The surface this binder covers is a patchwork of helices and loops near the N-terminus of a GntR family transcriptional regulator from Anaerococcus. It mixes aromatic and aliphatic side chains with charged ones and stretches of accessible backbone.

Target sequence: MFELNPNSDTPLYMQIVEQTKLAIAKGYFRNGDKYPSVRELSRELLINQATVSKAFKELDKQGIIETKAGIGTFISFDDSKISERIKEMSKKLQDDLIEARYLGITLDEIIAMYEKAGDYNDR

Starting minibinder, 64 residues: PPKGTLPYVIARMTIMNAMARNGVDPDDLEMQRLVARRLASKGLPYDFTAAEADRATREVLAEQ

Backbone model:
Amino acid sequence: MFELNPNSDTPLYMQIVEQTKLAIAKGYFRNGDKYPSVRELSRELLINQATVSKAFKELDKQGIIETKAGIGTFISFDDSKISERIKEMSKKLQDDLIEARYLGITLDEIIAMYEKAGDYNDR
Amino acid sequence: PPKGTLPYVIARMTIMNAMARNGVDPDDLEMQRLVARRLASKGLPYDFTAAEADRATREVLAEQ
């Protein structure tokens, strides 16, 4: 869940991105909270700085973190970027739901899938 | 969680952020330990939310 697997098909930098998003979804961080710097996270996890930096660039691109020069890195949701991603994900989900209904997948089955996938506490 | 893992980093940052929100120097190592011990005593040794860390921080402060 919060583990990094160098042998995974998912690039390590994307694993960092996804685990950060999971931590936020689980309520471990709030908007405005301090996040480790590239250097700090690289040191703590023994991962080269280039990989961590790539993860931070992706998190910034997705509107999740912000680096304030001379101050630090912070959880900082960019509402416009997040709103756009919600709209795009909703549209893709609607398309998949149309197909699921066509194939006879019931609403109860969809709810079960959502609960499994949306359970950010894996337990 | 073991040092050098992502869960450890997340848990430590969650505590430090809770301390900062409650007016405590987030780098105060003794306060970090006291908050972590309070969370562990509640059955939350490493998997705790910002809200749970806030409450634990306030409880430790009330005992000072």

Every structure and binding outcome here is computed, and none has been measured. Each step edits the binder and compares the result with the baseline, the best design so far.

## Step 1: Thr5Ser

Q: What happens to binding with Thr5Ser?

A: Predicted binding stays put, and so does the baseline. Both side chains only graze target Leu45 from a binder loop, so threonine's extra methyl seems dispensable.

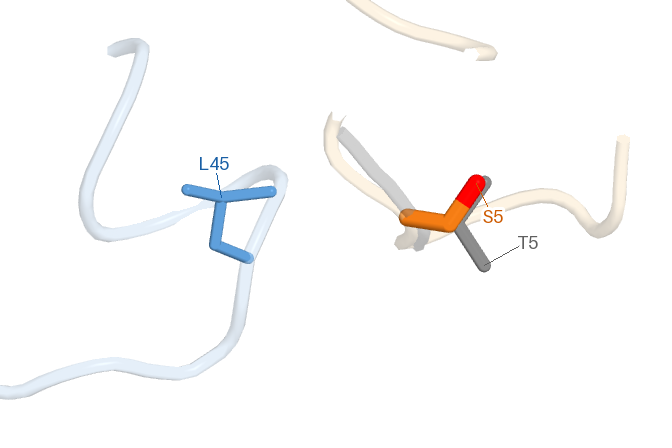
Thr5Ser beside target Leu45, with the old side chain gray, the new one orange and target residues blue. Throughout, dashed lines are the polar contacts of just the one model drawn; some don't hold up in repeat predictions, and the text doesn't count them.

## Step 2: Met13Gln

Q: Is Met13Gln cause for worry?

A: No, it is predicted to leave binding alone, and the baseline keeps methionine. From helix 1, polar glutamine fits against the same target residues, Phe29, Lys34, Tyr35 and Pro36, perhaps because its length is similar.

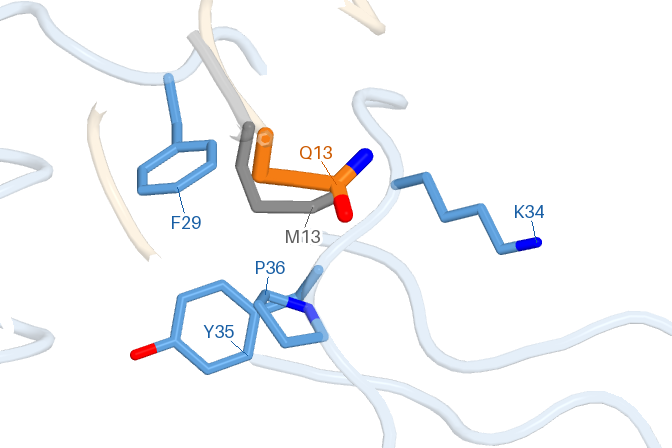
Met13Gln with target Phe29, Lys34, Tyr35 and Pro36.

## Step 3: Arg12Gln

Q: Does binding drop with Arg12Gln?

A: No, it holds steady in the prediction. Helix 1 loses a salt bridge to target Glu44, which apparently adds little here. The baseline is unchanged.

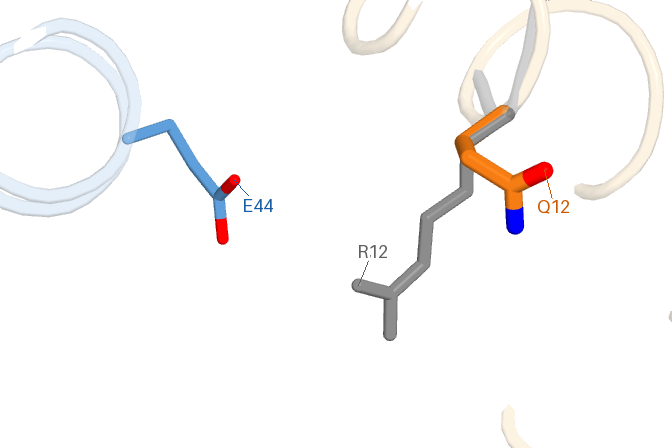
Arg12Gln with target Glu44.

## Step 4: Thr14Val

Q: Does Thr14Val help or hurt?

A: It helps predicted binding and joins the baseline. Threonine in helix 1 hydrogen-bonds to the backbone of target Tyr28, whereas valine nestles against target Tyr28 and Phe29. Swapping a hydroxyl for a methyl probably suits these aromatic neighbors. Binder Val9 also gains contact with target Pro36 and Leu41.

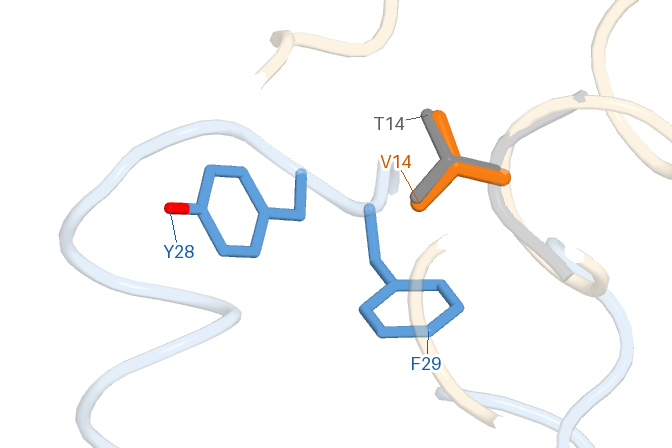
Thr14Val with target Tyr28 and Phe29.

## Step 5: Arg21Lys

Q: How does Arg21Lys stack up against the baseline?

A: It falls behind on predicted binding and is discarded. This helix 1 position loses its salt bridge to target Asp33 but keeps a positive charge near target Arg30, likely leaving repulsion without the compensating attraction.

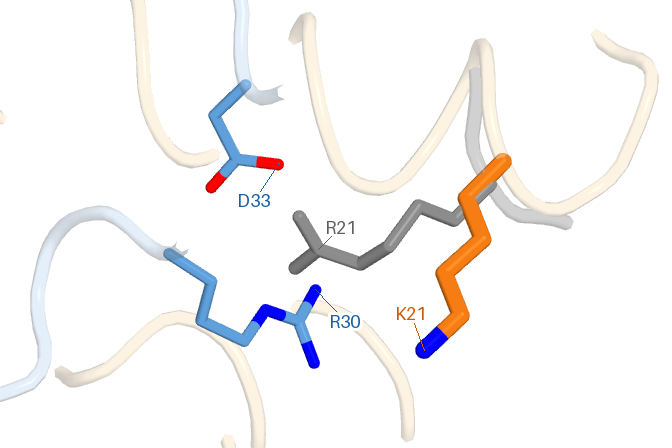
Arg21Lys with target Arg30 and Asp33.

## Step 6: Thr5Ser/Pro45Leu

Q: Is binding preserved with Thr5Ser/Pro45Leu?

A: Yes, modelled binding is essentially preserved, and the baseline stands. Binder residue 5 still just brushes target Leu45, and the binder's own loop position 45 makes no lasting contact either way.

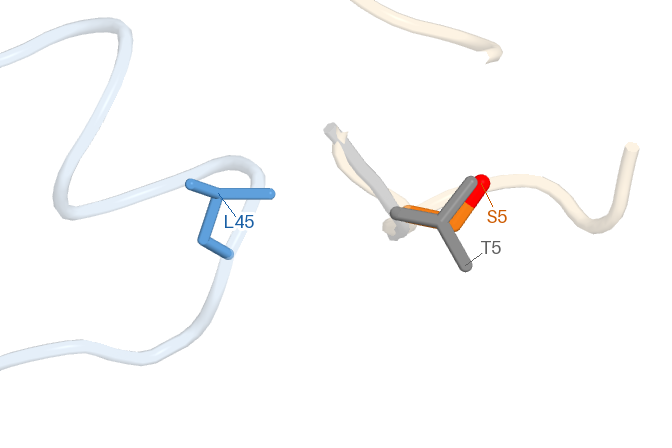
Thr5Ser with target Leu45.

## Step 7: Gly4Arg/Met16Arg

Q: Suppose Gly4Arg/Met16Arg goes in. What happens to binding?

A: Predicted binding increases, and both edits carry forward. The binder's loop glycine only skims target Glu44 and Leu45, while Arg4 hydrogen-bonds to the backbone of target Arg43 and rests against Leu46. Position 16, in helix 1, has no stable contact before or after. The binder also trades contacts with target Phe2 for ones with Met1 and Glu3. Arg4's reach is a plausible explanation, but neither edit is tested alone.

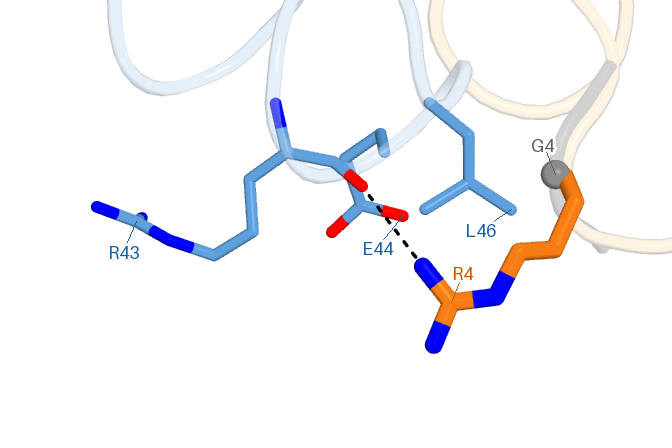
Gly4Arg with target Arg43, Glu44 and Leu46.

## Step 8: Asn17Tyr/Arg21Asn

Q: Is Asn17Tyr/Arg21Asn cause for worry?

A: Yes, binding is predicted to worsen sharply, so the pair is dropped. In the baseline's helix 1, Asn17 lies against target Asp33 and Lys34 and hydrogen-bonds to the latter's backbone, while binder Arg21 pairs with Asp33. The variant cannot be placed reliably, so its contacts are unknown.

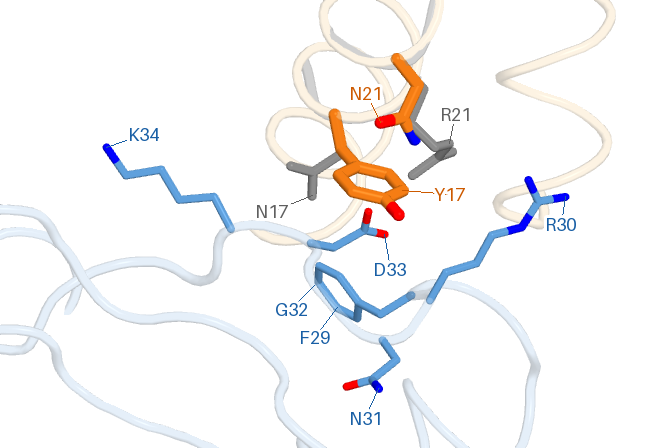
Asn17Tyr/Arg21Asn laid onto the baseline's pose, with target Arg30, Asp33 and Lys34.

## Step 9: Thr5Asn/Ile10Glu

Q: Judge Thr5Asn/Ile10Glu: does binding drop?

A: Yes, computed binding drops steeply, and neither edit is kept. Ile10 in helix 1 sits among target Met1, Tyr28, Phe29 and Tyr35. In the variant, the binder shifts and its new glutamate lies near the like-charged target Glu44. Binder residue 5 also leaves target Glu3. A charge probably suits that greasy patch poorly, though the edits are not separated.

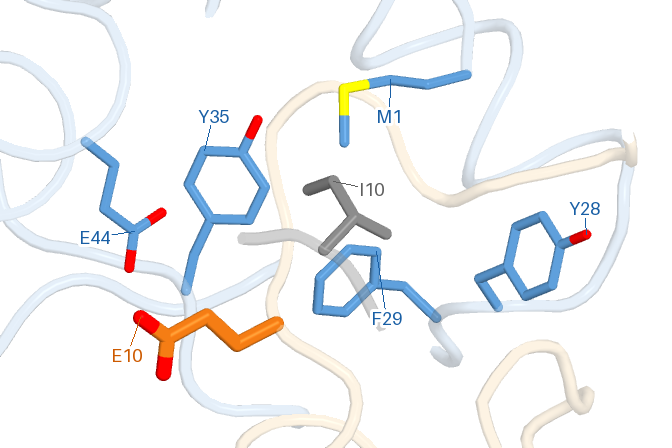
Ile10Glu with target Met1, Tyr28, Phe29, Tyr35 and Glu44.

## Step 10: Asn17Tyr

Q: Does Asn17Tyr alone help or hurt?

A: It hurts predicted binding badly and is rejected. Again no reliable placement emerges, even with binder Arg21 intact. The bulky ring likely cannot fit where asparagine's small amide bonds to the backbone of target Lys34.

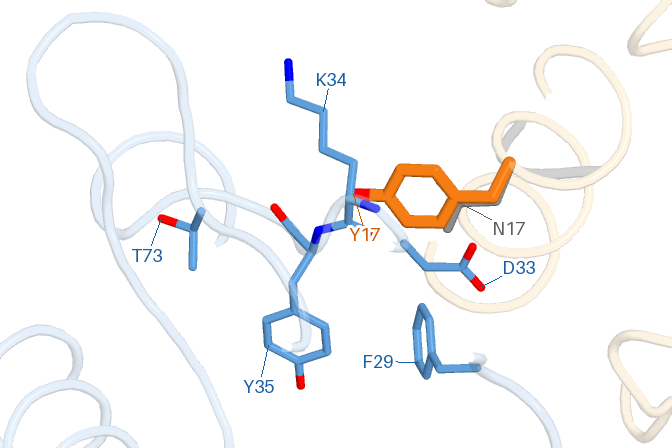
Asn17Tyr laid onto the baseline's pose, with target Asp33, Lys34 and Tyr35.

## Step 11: Asp47Leu/Ala51Trp

Q: How does Asp47Leu/Ala51Trp compare with the baseline?

A: It trails in predicted binding and is set aside. In the binder's loop, leucine touches target Phe2 and Tyr28 but forfeits aspartate's hydrogen bond to Tyr28. Position 51 in helix 3 only grazes target Arg30, before and after. The lost bond may matter, but contacts around the target's N-terminus also rearrange.

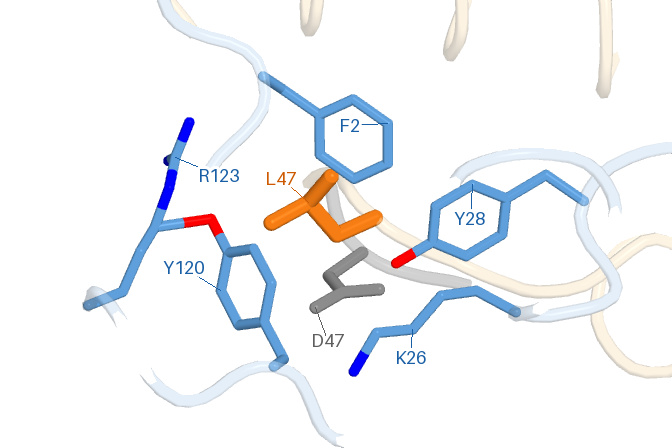
Asp47Leu with target Phe2, Lys26 and Tyr28.

## Step 12: Thr5Ser/Met13Gln

Q: Is binding preserved with Thr5Ser/Met13Gln?

A: Preserved and improved, by prediction, making this the new baseline. Binder Ser5 eases off target Glu3, and binder Gln13 releases target Phe29 while retaining Lys34, Tyr35 and Pro36. Binder Lys3 now meets target Leu45 and Leu46, and binder Arg4 exchanges its earlier contacts for a backbone-to-backbone hydrogen bond with target Glu44. Each edit is neutral in the starting design, so the benefit seems to depend on context.

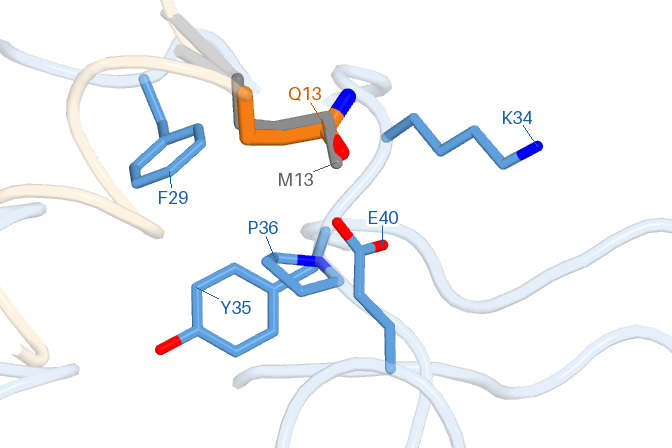
Met13Gln with target Phe29, Lys34, Tyr35 and Pro36.

## Step 13: Arg21Gln/Tyr46Ile

Q: What happens to binding with Arg21Gln/Tyr46Ile?

A: Predicted binding decreases, so the baseline stays. Glutamine gives up the contact with target Arg30 and the bridge to Asp33, while binder loop residue 46 loses a faint touch on target Tyr28. As in step 5, the missing bridge is a likely cause.

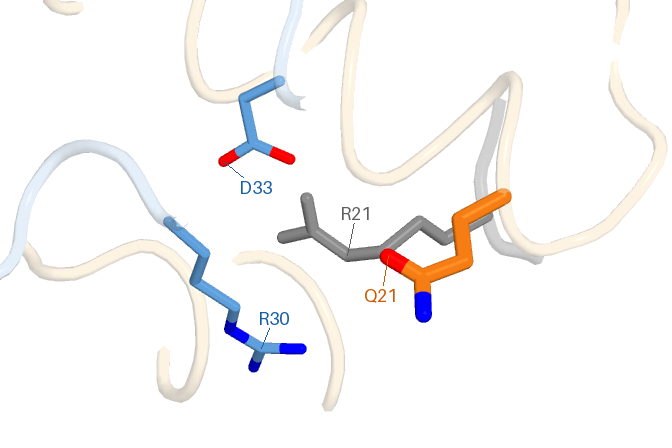
Arg21Gln with target Arg30 and Asp33.

## Step 14: Pro7Trp/Thr49Tyr

Q: Is Pro7Trp/Thr49Tyr cause for worry?

A: Yes, expected binding is far weaker, and both edits go. Tryptophan in helix 1 adds target Phe2 to proline's contact with Met1. The loop tyrosine spreads from target Gly27 onto Lys26 and Tyr28. Yet binder Lys3 and Arg4 lose the contacts gained in step 12, so the added bulk may disturb the fit elsewhere.

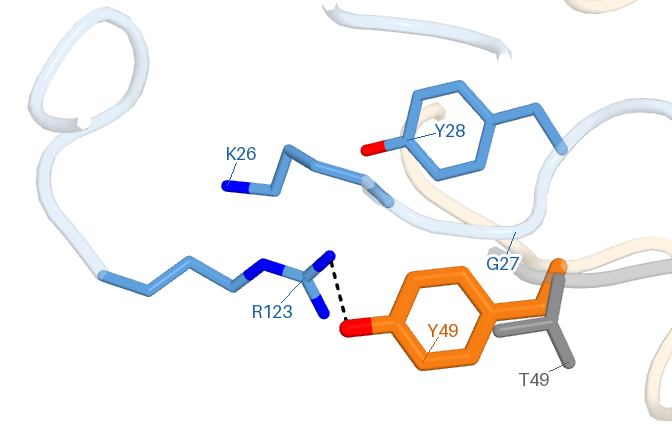
Thr49Tyr with target Lys26, Gly27 and Tyr28.

## Step 15: Lys3Arg

Q: Does binding drop with Lys3Arg?

A: No, modelled binding holds steady, and lysine stays. Both loop residues lean on target Leu45 and Leu46. Arginine adds a salt bridge to target Glu3 with no evident benefit.

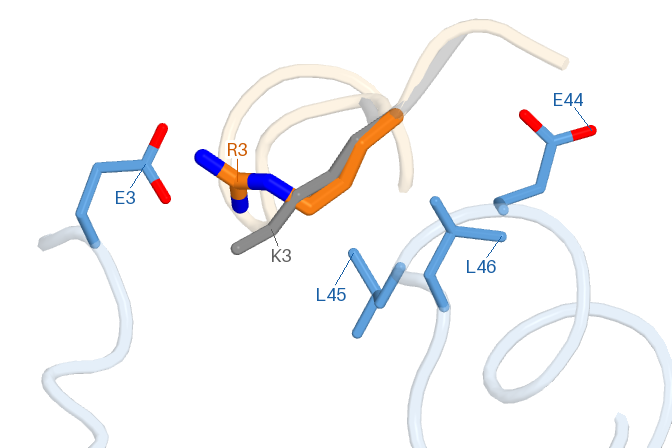
Lys3Arg with target Glu3, Leu45 and Leu46.

## Step 16: Gln13Met/Val14Thr

Q: Does Gln13Met/Val14Thr help or hurt?

A: It hurts predicted binding greatly and is not adopted. Methionine regains target Phe29, while threonine trades valine's aromatic contacts for the hydrogen bond to target Tyr28's backbone. This agrees with step 4, though the pair alone cannot apportion the loss.

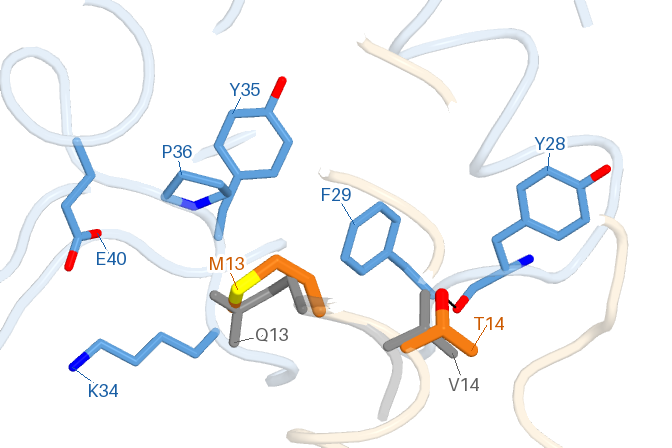
Gln13Met/Val14Thr with target Tyr28, Phe29 and Tyr35.

## Step 17: Gln13Met

Q: How does Gln13Met alone stack up?

A: It comes in behind on predicted binding, so glutamine stays. Methionine recovers target Phe29, but binder Lys3 and Arg4 lose their step 12 contacts. Glutamine may favor that loop arrangement in this background, although it offers no advantage in step 2.

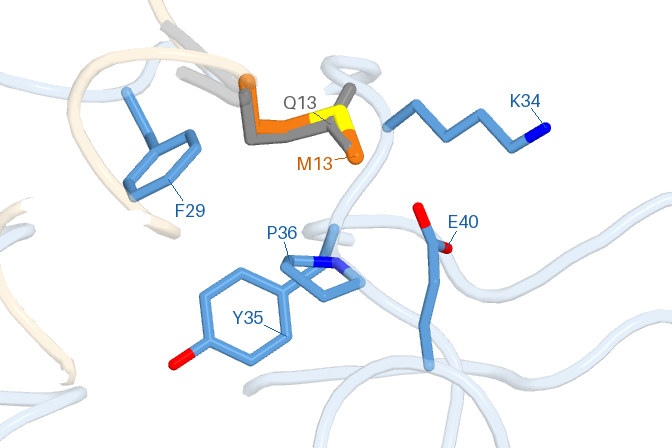
Gln13Met with target Phe29, Lys34, Tyr35 and Pro36.

## Step 18: Pro7Arg/Arg21Thr

Q: Is binding preserved with Pro7Arg/Arg21Thr?

A: No, computed binding is reduced, and the baseline stands. Binder Arg7 hydrogen-bonds to the backbone of target Met1, where proline simply rests. Binder Thr21 loses target Arg30 and Asp33. That lost bridge is again a suspect, though either edit could contribute.

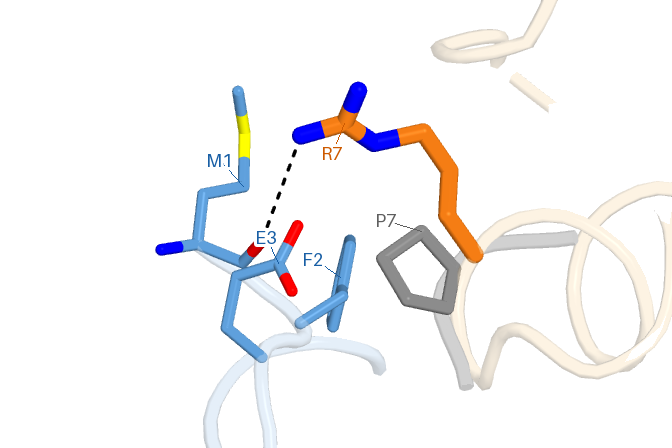
Pro7Arg with target Met1, Phe2 and Glu3.

## What this target wants

The best design comes from step 12 and carries Gly4Arg/Thr5Ser/Met13Gln/Thr14Val/Met16Arg. It is predicted to bind far better than the start, with a confidently modelled interface.

Final sequence: PPKRSLPYVIARQVIRNAMARNGVDPDDLEMQRLVARRLASKGLPYDFTAAEADRATREVLAEQ

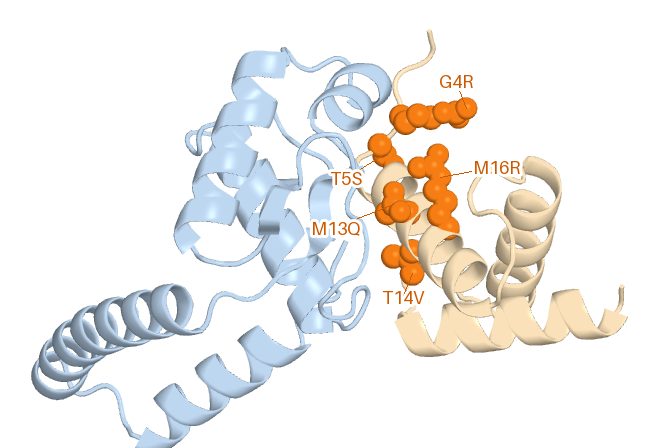
The final complex, with the target pale blue, the binder pale orange and side chains that differ from the start as orange spheres.

Along binder helix 1, the predictions favor hydrophobic Ile10 and Val14 against the target's aromatic patch, compact Asn17 at the backbone of target Lys34, and Arg21 paired with target Asp33. Glutamine beats methionine at position 13 once the other edits are present.

Around that core, the favored design lays the long side chain of Lys3 across target Leu45 and Leu46 and bonds Arg4's backbone to target Glu44. Binder Asp47 engages target Lys26 and Tyr28. Binder Ala50 and Asp54, never edited, meet target Gly27 and Arg30. Binder Arg12 and Arg16 both end up bridging to target Glu40, though neither is shown to be essential.

The predictions argue against tyrosine at binder position 17, threonine at 14 and replacing Arg21. On the less certain evidence of paired edits, they also discourage a negative charge at 10, leucine at 47, and large aromatics at 7 and 49.